Client: The target is the Enkurin domain-containing protein from Stentor coeruleus: MNSRNREVKTFSNIPATRSSINRLETEVKKLRKELDSLIALKIYKPDEVRNTDAHAIEELRHLIETKESTILQLKLML

The starting binder is a nanobody, numbered sequentially along its chain: QVQLQESGGGLVQAGGSLRLSCTYSGQTDDIQFMGWFRQAPGKERETVATIYILLGSTQYADAVKGRFTISRDNAKDTVYLEMNSLKPEDTAVYYCASRNRSNKGGEFGNWGQGTQVTVSS

Here is the predicted structure of the unmutated complex.
Amino acid sequence: MNSRNREVKTFSNIPATRSSINRLETEVKKLRKELDSLIALKIYKPDEVRNTDAHAIEELRHLIETKESTILQLKLML
Amino acid sequence: QVQLQESGGGLVQAGGSLRLSCTYSGQTDDIQFMGWFRQAPGKERETVATIYILLGSTQYADAVKGRFTISRDNAKDTVYLEMNSLKPEDTAVYYCASRNRSNKGGEFGNWGQGTQVTVSS
């Protein structure tokens, strides 16, 4: 039995890590729906798109990317 | 539906300051953006400032950058416009408005009644 694998999994606290992944994936799903709503307006009504929408789109993309990176790192700990 | 109520307008000397408030109520979970708009006599209504409610980021018209600040108090469901270094050309009726996620056209669909701001020399 490989005790090093057991120690790494115990050290990472597998149930807490899975819970964090699930929470972040739920958050990302909600943020992508928000992003889709803003992008849809840009496509259908380009003259109605303002600097406010463009900034919100870029902020959402950055936030989503950060959370997805965190999810990946957490999954590597499993 | 969202109800909006502006307050804080008035008469002020050039160089002075005012703080406008907009309290919102009703189905406020659907609010995506809040904004301040103004309309001077004989002119079209124009955007002054907007805030993205989810993330708190703000945008300003060039004419007010550095002088006006939009902000939100999450506890009070209130958006503010702090107006400093006021000029006679800032004289207008100021409106608070909300843009909800359900506004499929992307327009600000809910408006207050407006509050007059008059800046005298």
């Amino acid at each position: 039995m490989n005790s090093r694998n057991r120690e790494v999994k115990t050290f990472s606290n597998i149930p807490a890590t899975r819970s964090s992944i699930n929470r972040l994936e739920t958050e990302v799903k909600k943020l992508r729906k928000e992003l889709d709503s803003l992008i849809a307006l840009k496509i259908y009504k380009p003259d109605e798109v303002r600097n406010t929408d463009a900034h919100a789109i870029e902020e959402l993309r950055h936030l989503i990317e950060t959370k997805e990176s965190t999810i990946l790192q957490l999954k590597l700990m499993l | 539906q969202v109800q909006l109520q502006e307050s804080g307008g008035g008469l002020v000397q050039a160089g002075g300051s005012l703080r406008l408030s907009c309290t919102y109520s009703g189905q406020t979970d659907d609010i995506q953006f809040m904004g301040w708009f103004r309309q001077a006599p004989g002119k079209e209504r124009e955007t002054v400032a907007t805030i993205y409610i989810l993330l708190g980021s703000t945008q300003y018209a060039d004419a007010v950058k550095g002088r006006f600040t939009i902000s939100r108090d999450n506890a009070k469901d209130t958006v503010y416009l702090e107006m400093n270094s006021l000029k006679p050309e800032d004289t207008a009726v100021y409106y608070c408005a909300s843009r909800n996620r359900s506004n499929k056209g992307g327009e600000f669909g809910n408006w207050g009644q407006g509050t007059q701001v008059t800046v005298s020399s």

Consultant: None of these binders has been made or tested, so every structure and binding effect here is a prediction.

Client: If the first candidate carries Y52R in the binder, what outcome for binding do you anticipate?

Consultant: A large predicted decline. In CDR2, Y52 hydrogen bonds to the target's E34 and packs against E34, A56 and L60. With arginine, the model finds no convincing way to dock. Arginine could pair with a glutamate, but it probably cannot replace a broad ring lying against nonpolar helix residues. The starting design remains the incumbent.

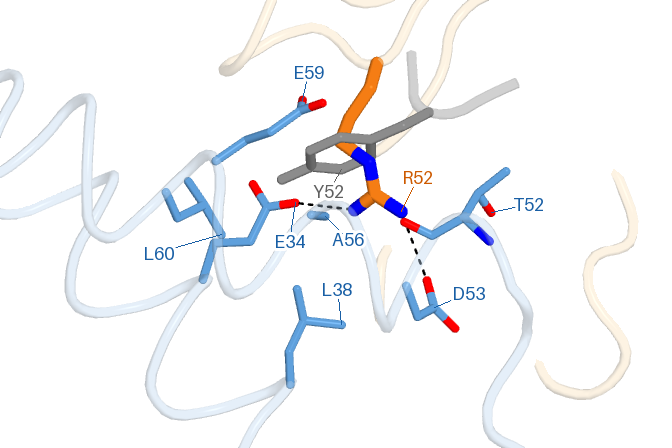
Y52R near the target's E34, A56 and L60, with the old side chain in gray, the new one in orange and target residues in blue. The close-ups each come from a single predicted structure, whose polar contacts are dashed; the discussion ignores those that don't recur across predictions.

Client: Tell me if L55R compromises binding.

Consultant: Yes, predicted binding is severely compromised. This CDR2 leucine rests against the target's E59 and L60, and the arginine candidate has no reliable bound structure. A nearby acid makes a positive charge look attractive, but the nonpolar contact seems to matter more.

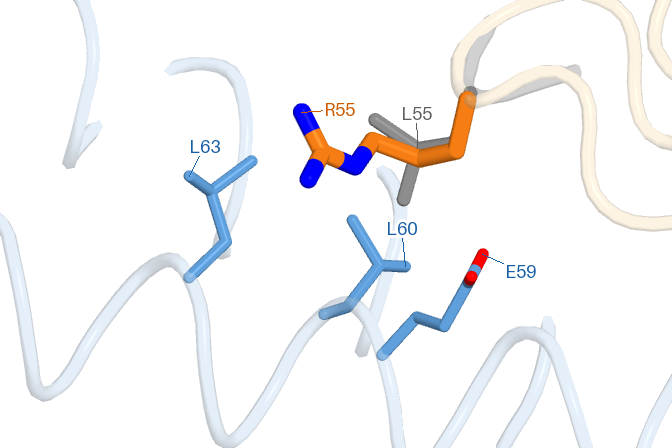
L55R beside the target's E59, L60 and L63.

Client: Predict the outcome of L55Q on complex formation.

Consultant: Complex formation is predicted to be strongly disfavoured. Glutamine is neutral and closer to leucine in size, yet it too leaves the docking uncertain. Taken together, the two replacements suggest that the patch at the target's L60 wants a hydrophobic partner.

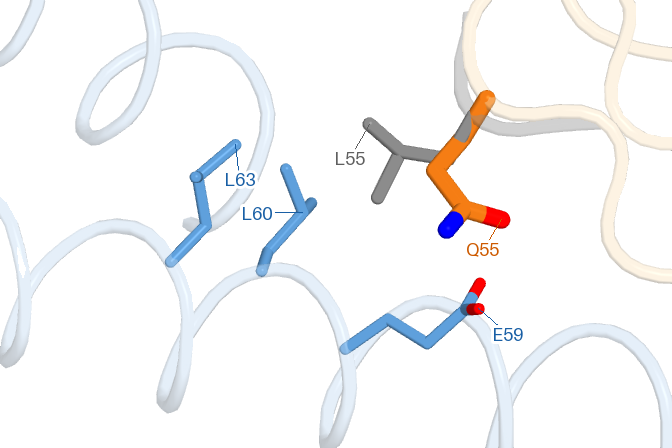
L55Q laid onto the earlier design's pose, near the target's E59, L60 and L63.

Client: I need a short answer: what is the expected effect of R99Y?

Consultant: It is expected to diminish binding greatly. R99, in CDR3, forms a salt bridge with the target's D53. Tyrosine has no positive charge to offer, and no dependable complex emerges, so that ion pair may help anchor the loop.

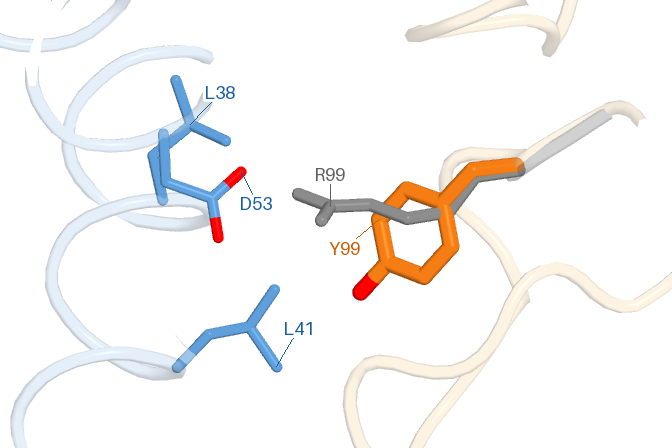
R99Y laid onto the earlier design's pose, near the target's L38, L41 and D53.

Client: Classify the candidate with F33R, T50I, Y52L and R101K as affinity-enhancing, affinity-reducing or neutral.

Consultant: Strongly affinity-reducing, by prediction, with no trustworthy binding mode. In the incumbent, F33 of CDR1 packs against the target's L38, T52 and A56. The binder's T50 hydrogen bonds to the target's T52, while its Y52 and R101 both engage E34. This candidate puts a charge at a largely nonpolar contact, removes hydroxyl groups and shortens a salt-bridging side chain. Any of these could contribute.

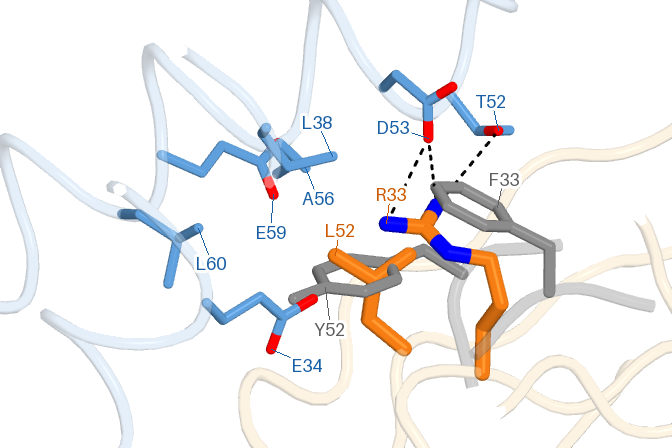
Y52L and F33R among the target's E34, L38, T52, A56 and L60.

Client: What do you anticipate for binding with F108Y?

Consultant: A predicted improvement. Neither phenylalanine nor tyrosine keeps a steady hold on the target from this CDR3 position, so direct contacts do not explain it. The added hydroxyl might influence how the loop sits. F108Y is carried forward in the new incumbent.

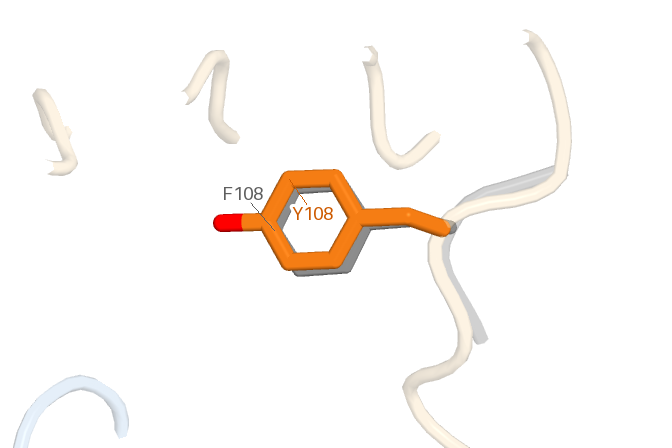
F108Y, with no target residue close enough to be drawn.

Client: On that background, tell me if Y52R compromises binding.

Consultant: Yes, the predicted loss is again severe. The binder's Y52 still hydrogen bonds to the target's E34 and lies against A56 and L60, and arginine again gives no credible complex. F108Y does not appear to make up for losing that ring.

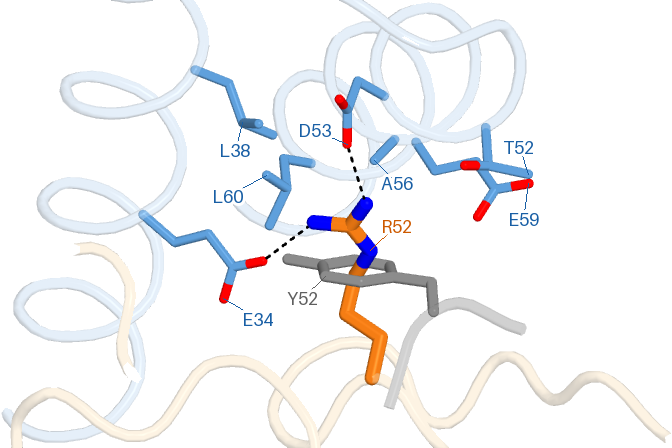
Y52R in the F108Y background, near the target's E34, A56 and L60.

Client: Predict how Q32L affects complex formation.

Consultant: It is predicted to be strongly disfavoured. Q32, in CDR1, hydrogen bonds to the target's E34 and S37 and packs against L38. Leucine keeps the L38 contact but cannot make those bonds, and the binder's Y52 also loses touch with the target's L60. In this pose, the polar end of the glutamine appears valuable.

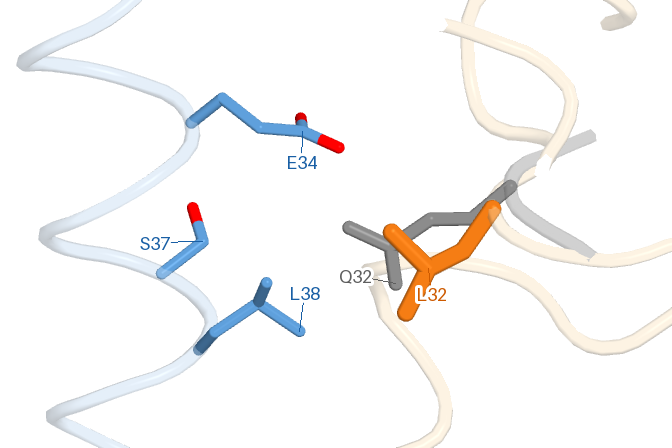
Q32L facing the target's E34, S37 and L38.

Client: Briefly, what is the expected effect of Q32H?

Consultant: It is expected to diminish binding, though less than leucine does. Histidine retains the hydrogen bond to the target's E34 and the packing on L38, but misses S37. Preserving part of the polar network plausibly accounts for the smaller penalty. The incumbent keeps Q32.

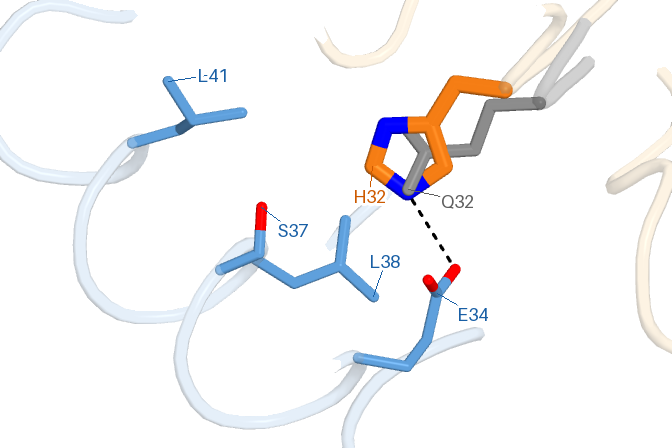
Q32H near the target's E34, S37, L38 and L41.

Client: Classify the candidate combining T50L, S57N, R101H and E107Y.

Consultant: Affinity-reducing in the model. The binder's L50 packs on the target's T52, which threonine only grazes in the incumbent. However, N57 loses the serine's hydrogen bond to the target's E59, H101 trades a salt bridge with E34 for a hydrogen bond, and Y107 gives up a faint contact with R50.

Elsewhere, the binder's F33, Q59 and Y108 gain contacts with the target's D53, T52 backbone and R50 respectively, while its Y52 leaves L60. The losses may outweigh the added packing, but no single edit can be blamed.

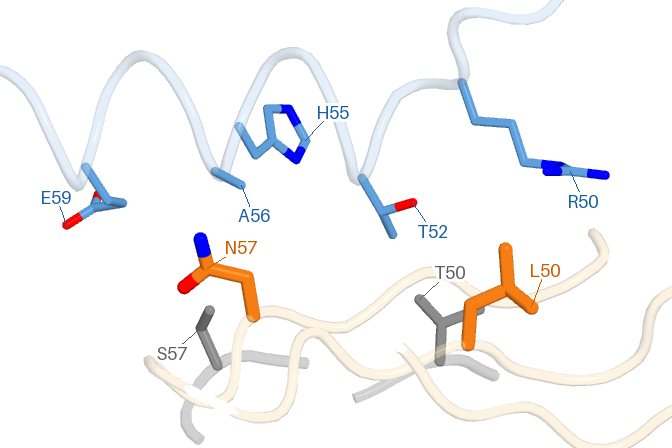
S57N and T50L near the target's T52, H55, A56 and E59.

Client: What outcome do you anticipate from Y52V, L54N, R101Y and E107N together?

Consultant: A large predicted decline, with no well-defined docking. The incumbent's Y52, L54 and R101 all meet the target's E34, through hydrogen bonding, packing or charge, while its E107 only brushes R50. Disturbing so much around E34 at once is a plausible cause, though the edits cannot be separated.

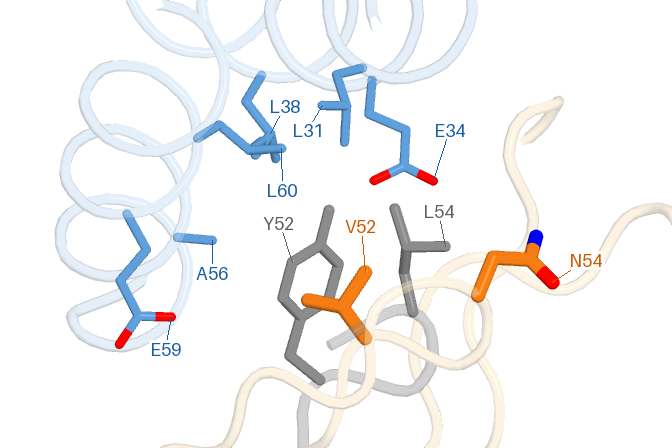
Y52V and L54N near the target's L31, E34, A56 and L60.

Client: Tell me if E107Y alone compromises binding.

Consultant: Yes, binding is predicted to weaken. This CDR3 glutamate makes only a glancing contact with the target's R50, and tyrosine makes no lasting one. The binder's Y52 also stops packing on the target's E34. The effect may be indirect, since such a faint contact explains little.

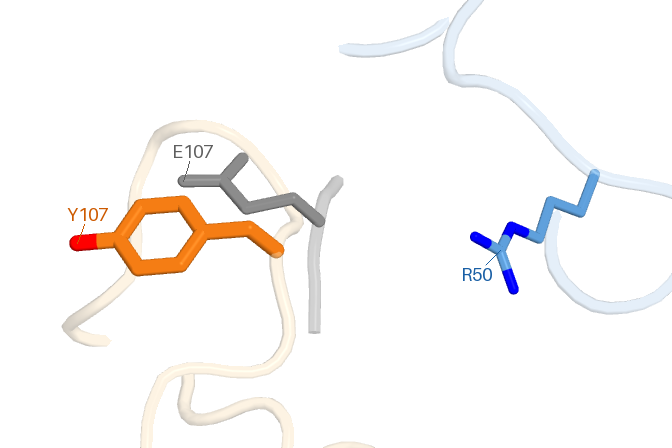
E107Y near the target's R50.

Client: Predict the outcome of T50S, Q59E, R99Y and R101E on complex formation.

Consultant: It is predicted to be strongly disfavoured, and the binder has no reliable placement. In the incumbent, T50 skims the target's T52, and Q59 packs on the target's T52 and H55. The arginine edits remove the salt bridges to the target's D53 and E34, and R101E puts an acid where it could repel E34. R99Y is already damaging alone on the starting design, so the other edits' share is unclear.

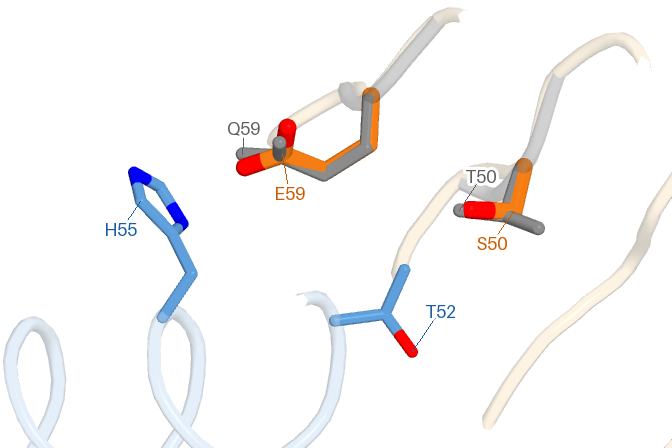
Q59E and T50S laid onto the earlier design's pose, near the target's T52 and H55.

Client: In short, what is the expected effect of Q32L, F33L, K104G and E107R together?

Consultant: They are expected to enhance binding, and the pose shifts. The binder's L32 packs on the target's E34 and L38 without the glutamine's hydrogen bonds, while L33 lets go of L38. In CDR3, G104 lightly meets the target's L41 and K45, where lysine had no steady contact, and R107 packs against E48.

The binder's Y52 also changes partners. It leaves the target's E34 and L60, packs on L38, and hydrogen bonds to the side chain and backbone of T52. Since Q32L alone is strongly unfavourable, its effect probably depends on the surrounding edits and the pose. None earns individual credit, and all four enter the new incumbent.

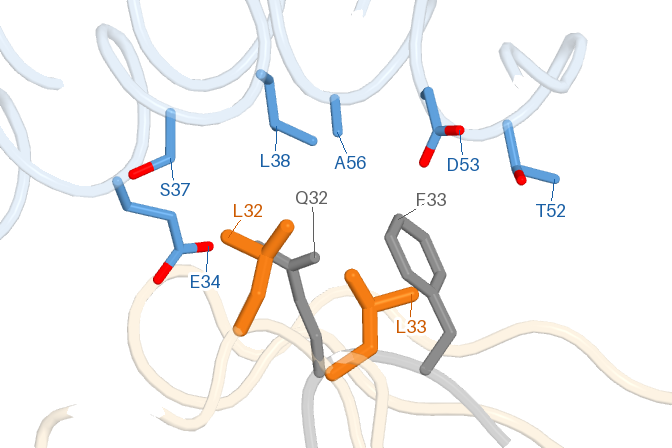
Q32L and F33L near the target's E34, S37, L38 and T52.

Client: Classify G104Q on that incumbent.

Consultant: Predicted to be strongly affinity-reducing, with no convincing bound arrangement. G104 lies just within reach of the target's L41 and K45. Lysine is tolerated here in the earlier pose, but the shifted loop may lack room for a side chain or need glycine's backbone freedom. Glycine stays.

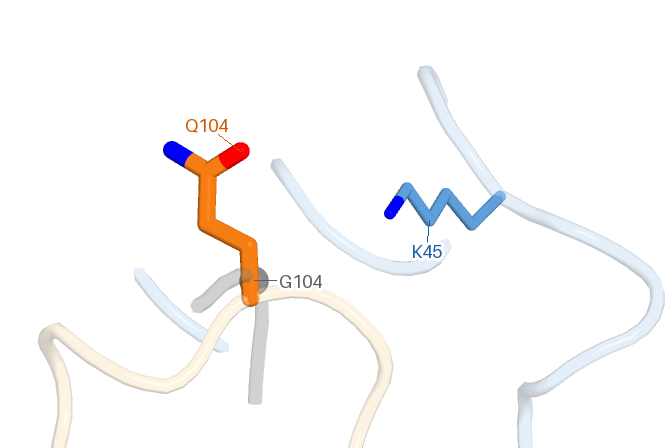
G104Q near the target's K45.

Client: What do you anticipate for binding with L54V?

Consultant: A predicted improvement. In the incumbent, this CDR2 leucine packs on the target's K30 and E34, and its backbone hydrogen bonds to E34. Valine keeps all of that and adds packing on L31, perhaps because the shorter, branched side chain sits closer to the helix. Meanwhile the binder's R101 gains packing on the target's S37 and loses a hydrogen bond to the K33 backbone. L54V is kept.

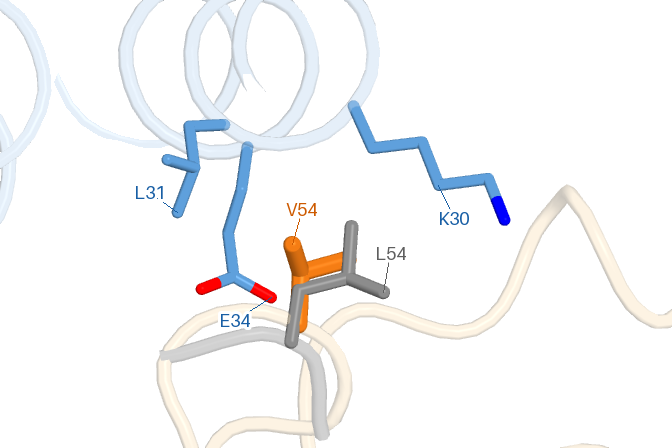
L54V against the target's K30, L31 and E34.

Client: Which design comes out best overall?

Consultant: The one carrying Q32L, F33L, L54V, K104G, E107R and F108Y. It is predicted to bind far better than the starting design, with a confidently modelled interface.

Its sequence is: QVQLQESGGGLVQAGGSLRLSCTYSGQTDDILLMGWFRQAPGKERETVATIYIVLGSTQYADAVKGRFTISRDNAKDTVYLEMNSLKPEDTAVYYCASRNRSNGGGRYGNWGQGTQVTVSS

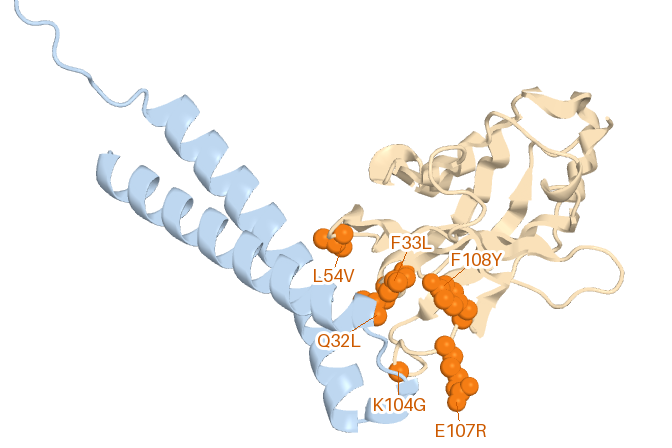
The final complex, with the target in pale blue, the binder in pale orange and side chains that differ from the start as orange spheres.

Client: What does this target want from a binder?

Consultant: The predictions favor hydrophobic side chains along its helices, supported by well-placed polar groups. Binder position 52 suits tyrosine, whose ring finally packs on the target's L38 and A56 while the residue hydrogen bonds to T52 and D53. Position 54 suits a compact valine against the target's K30, L31 and E34, and position 55 a leucine against A56, E59 and L60. The backbones of both hydrogen bond to E34.

Among the polar contacts, the predictions favor the binder's R99 paired with the target's D53, despite the nearby positive R50. The binder's S57 bonds to the target's E59, and its R101 ends up bonding to S37. CDR3 also reaches the target's loop residues K45 and R50 through the backbones of N103 and G106. Glycine is favored at binder position 104 in the final pose, and tyrosine at 108, for reasons the contacts leave open.

Binder position 32 depends on context: glutamine is preferred in the original pose, and leucine fares well only with its accompanying edits. The predictions argue against polar or charged replacements for the binder's L55, against giving up its Y52 or R99, and against adding an arginine merely because an acid is nearby.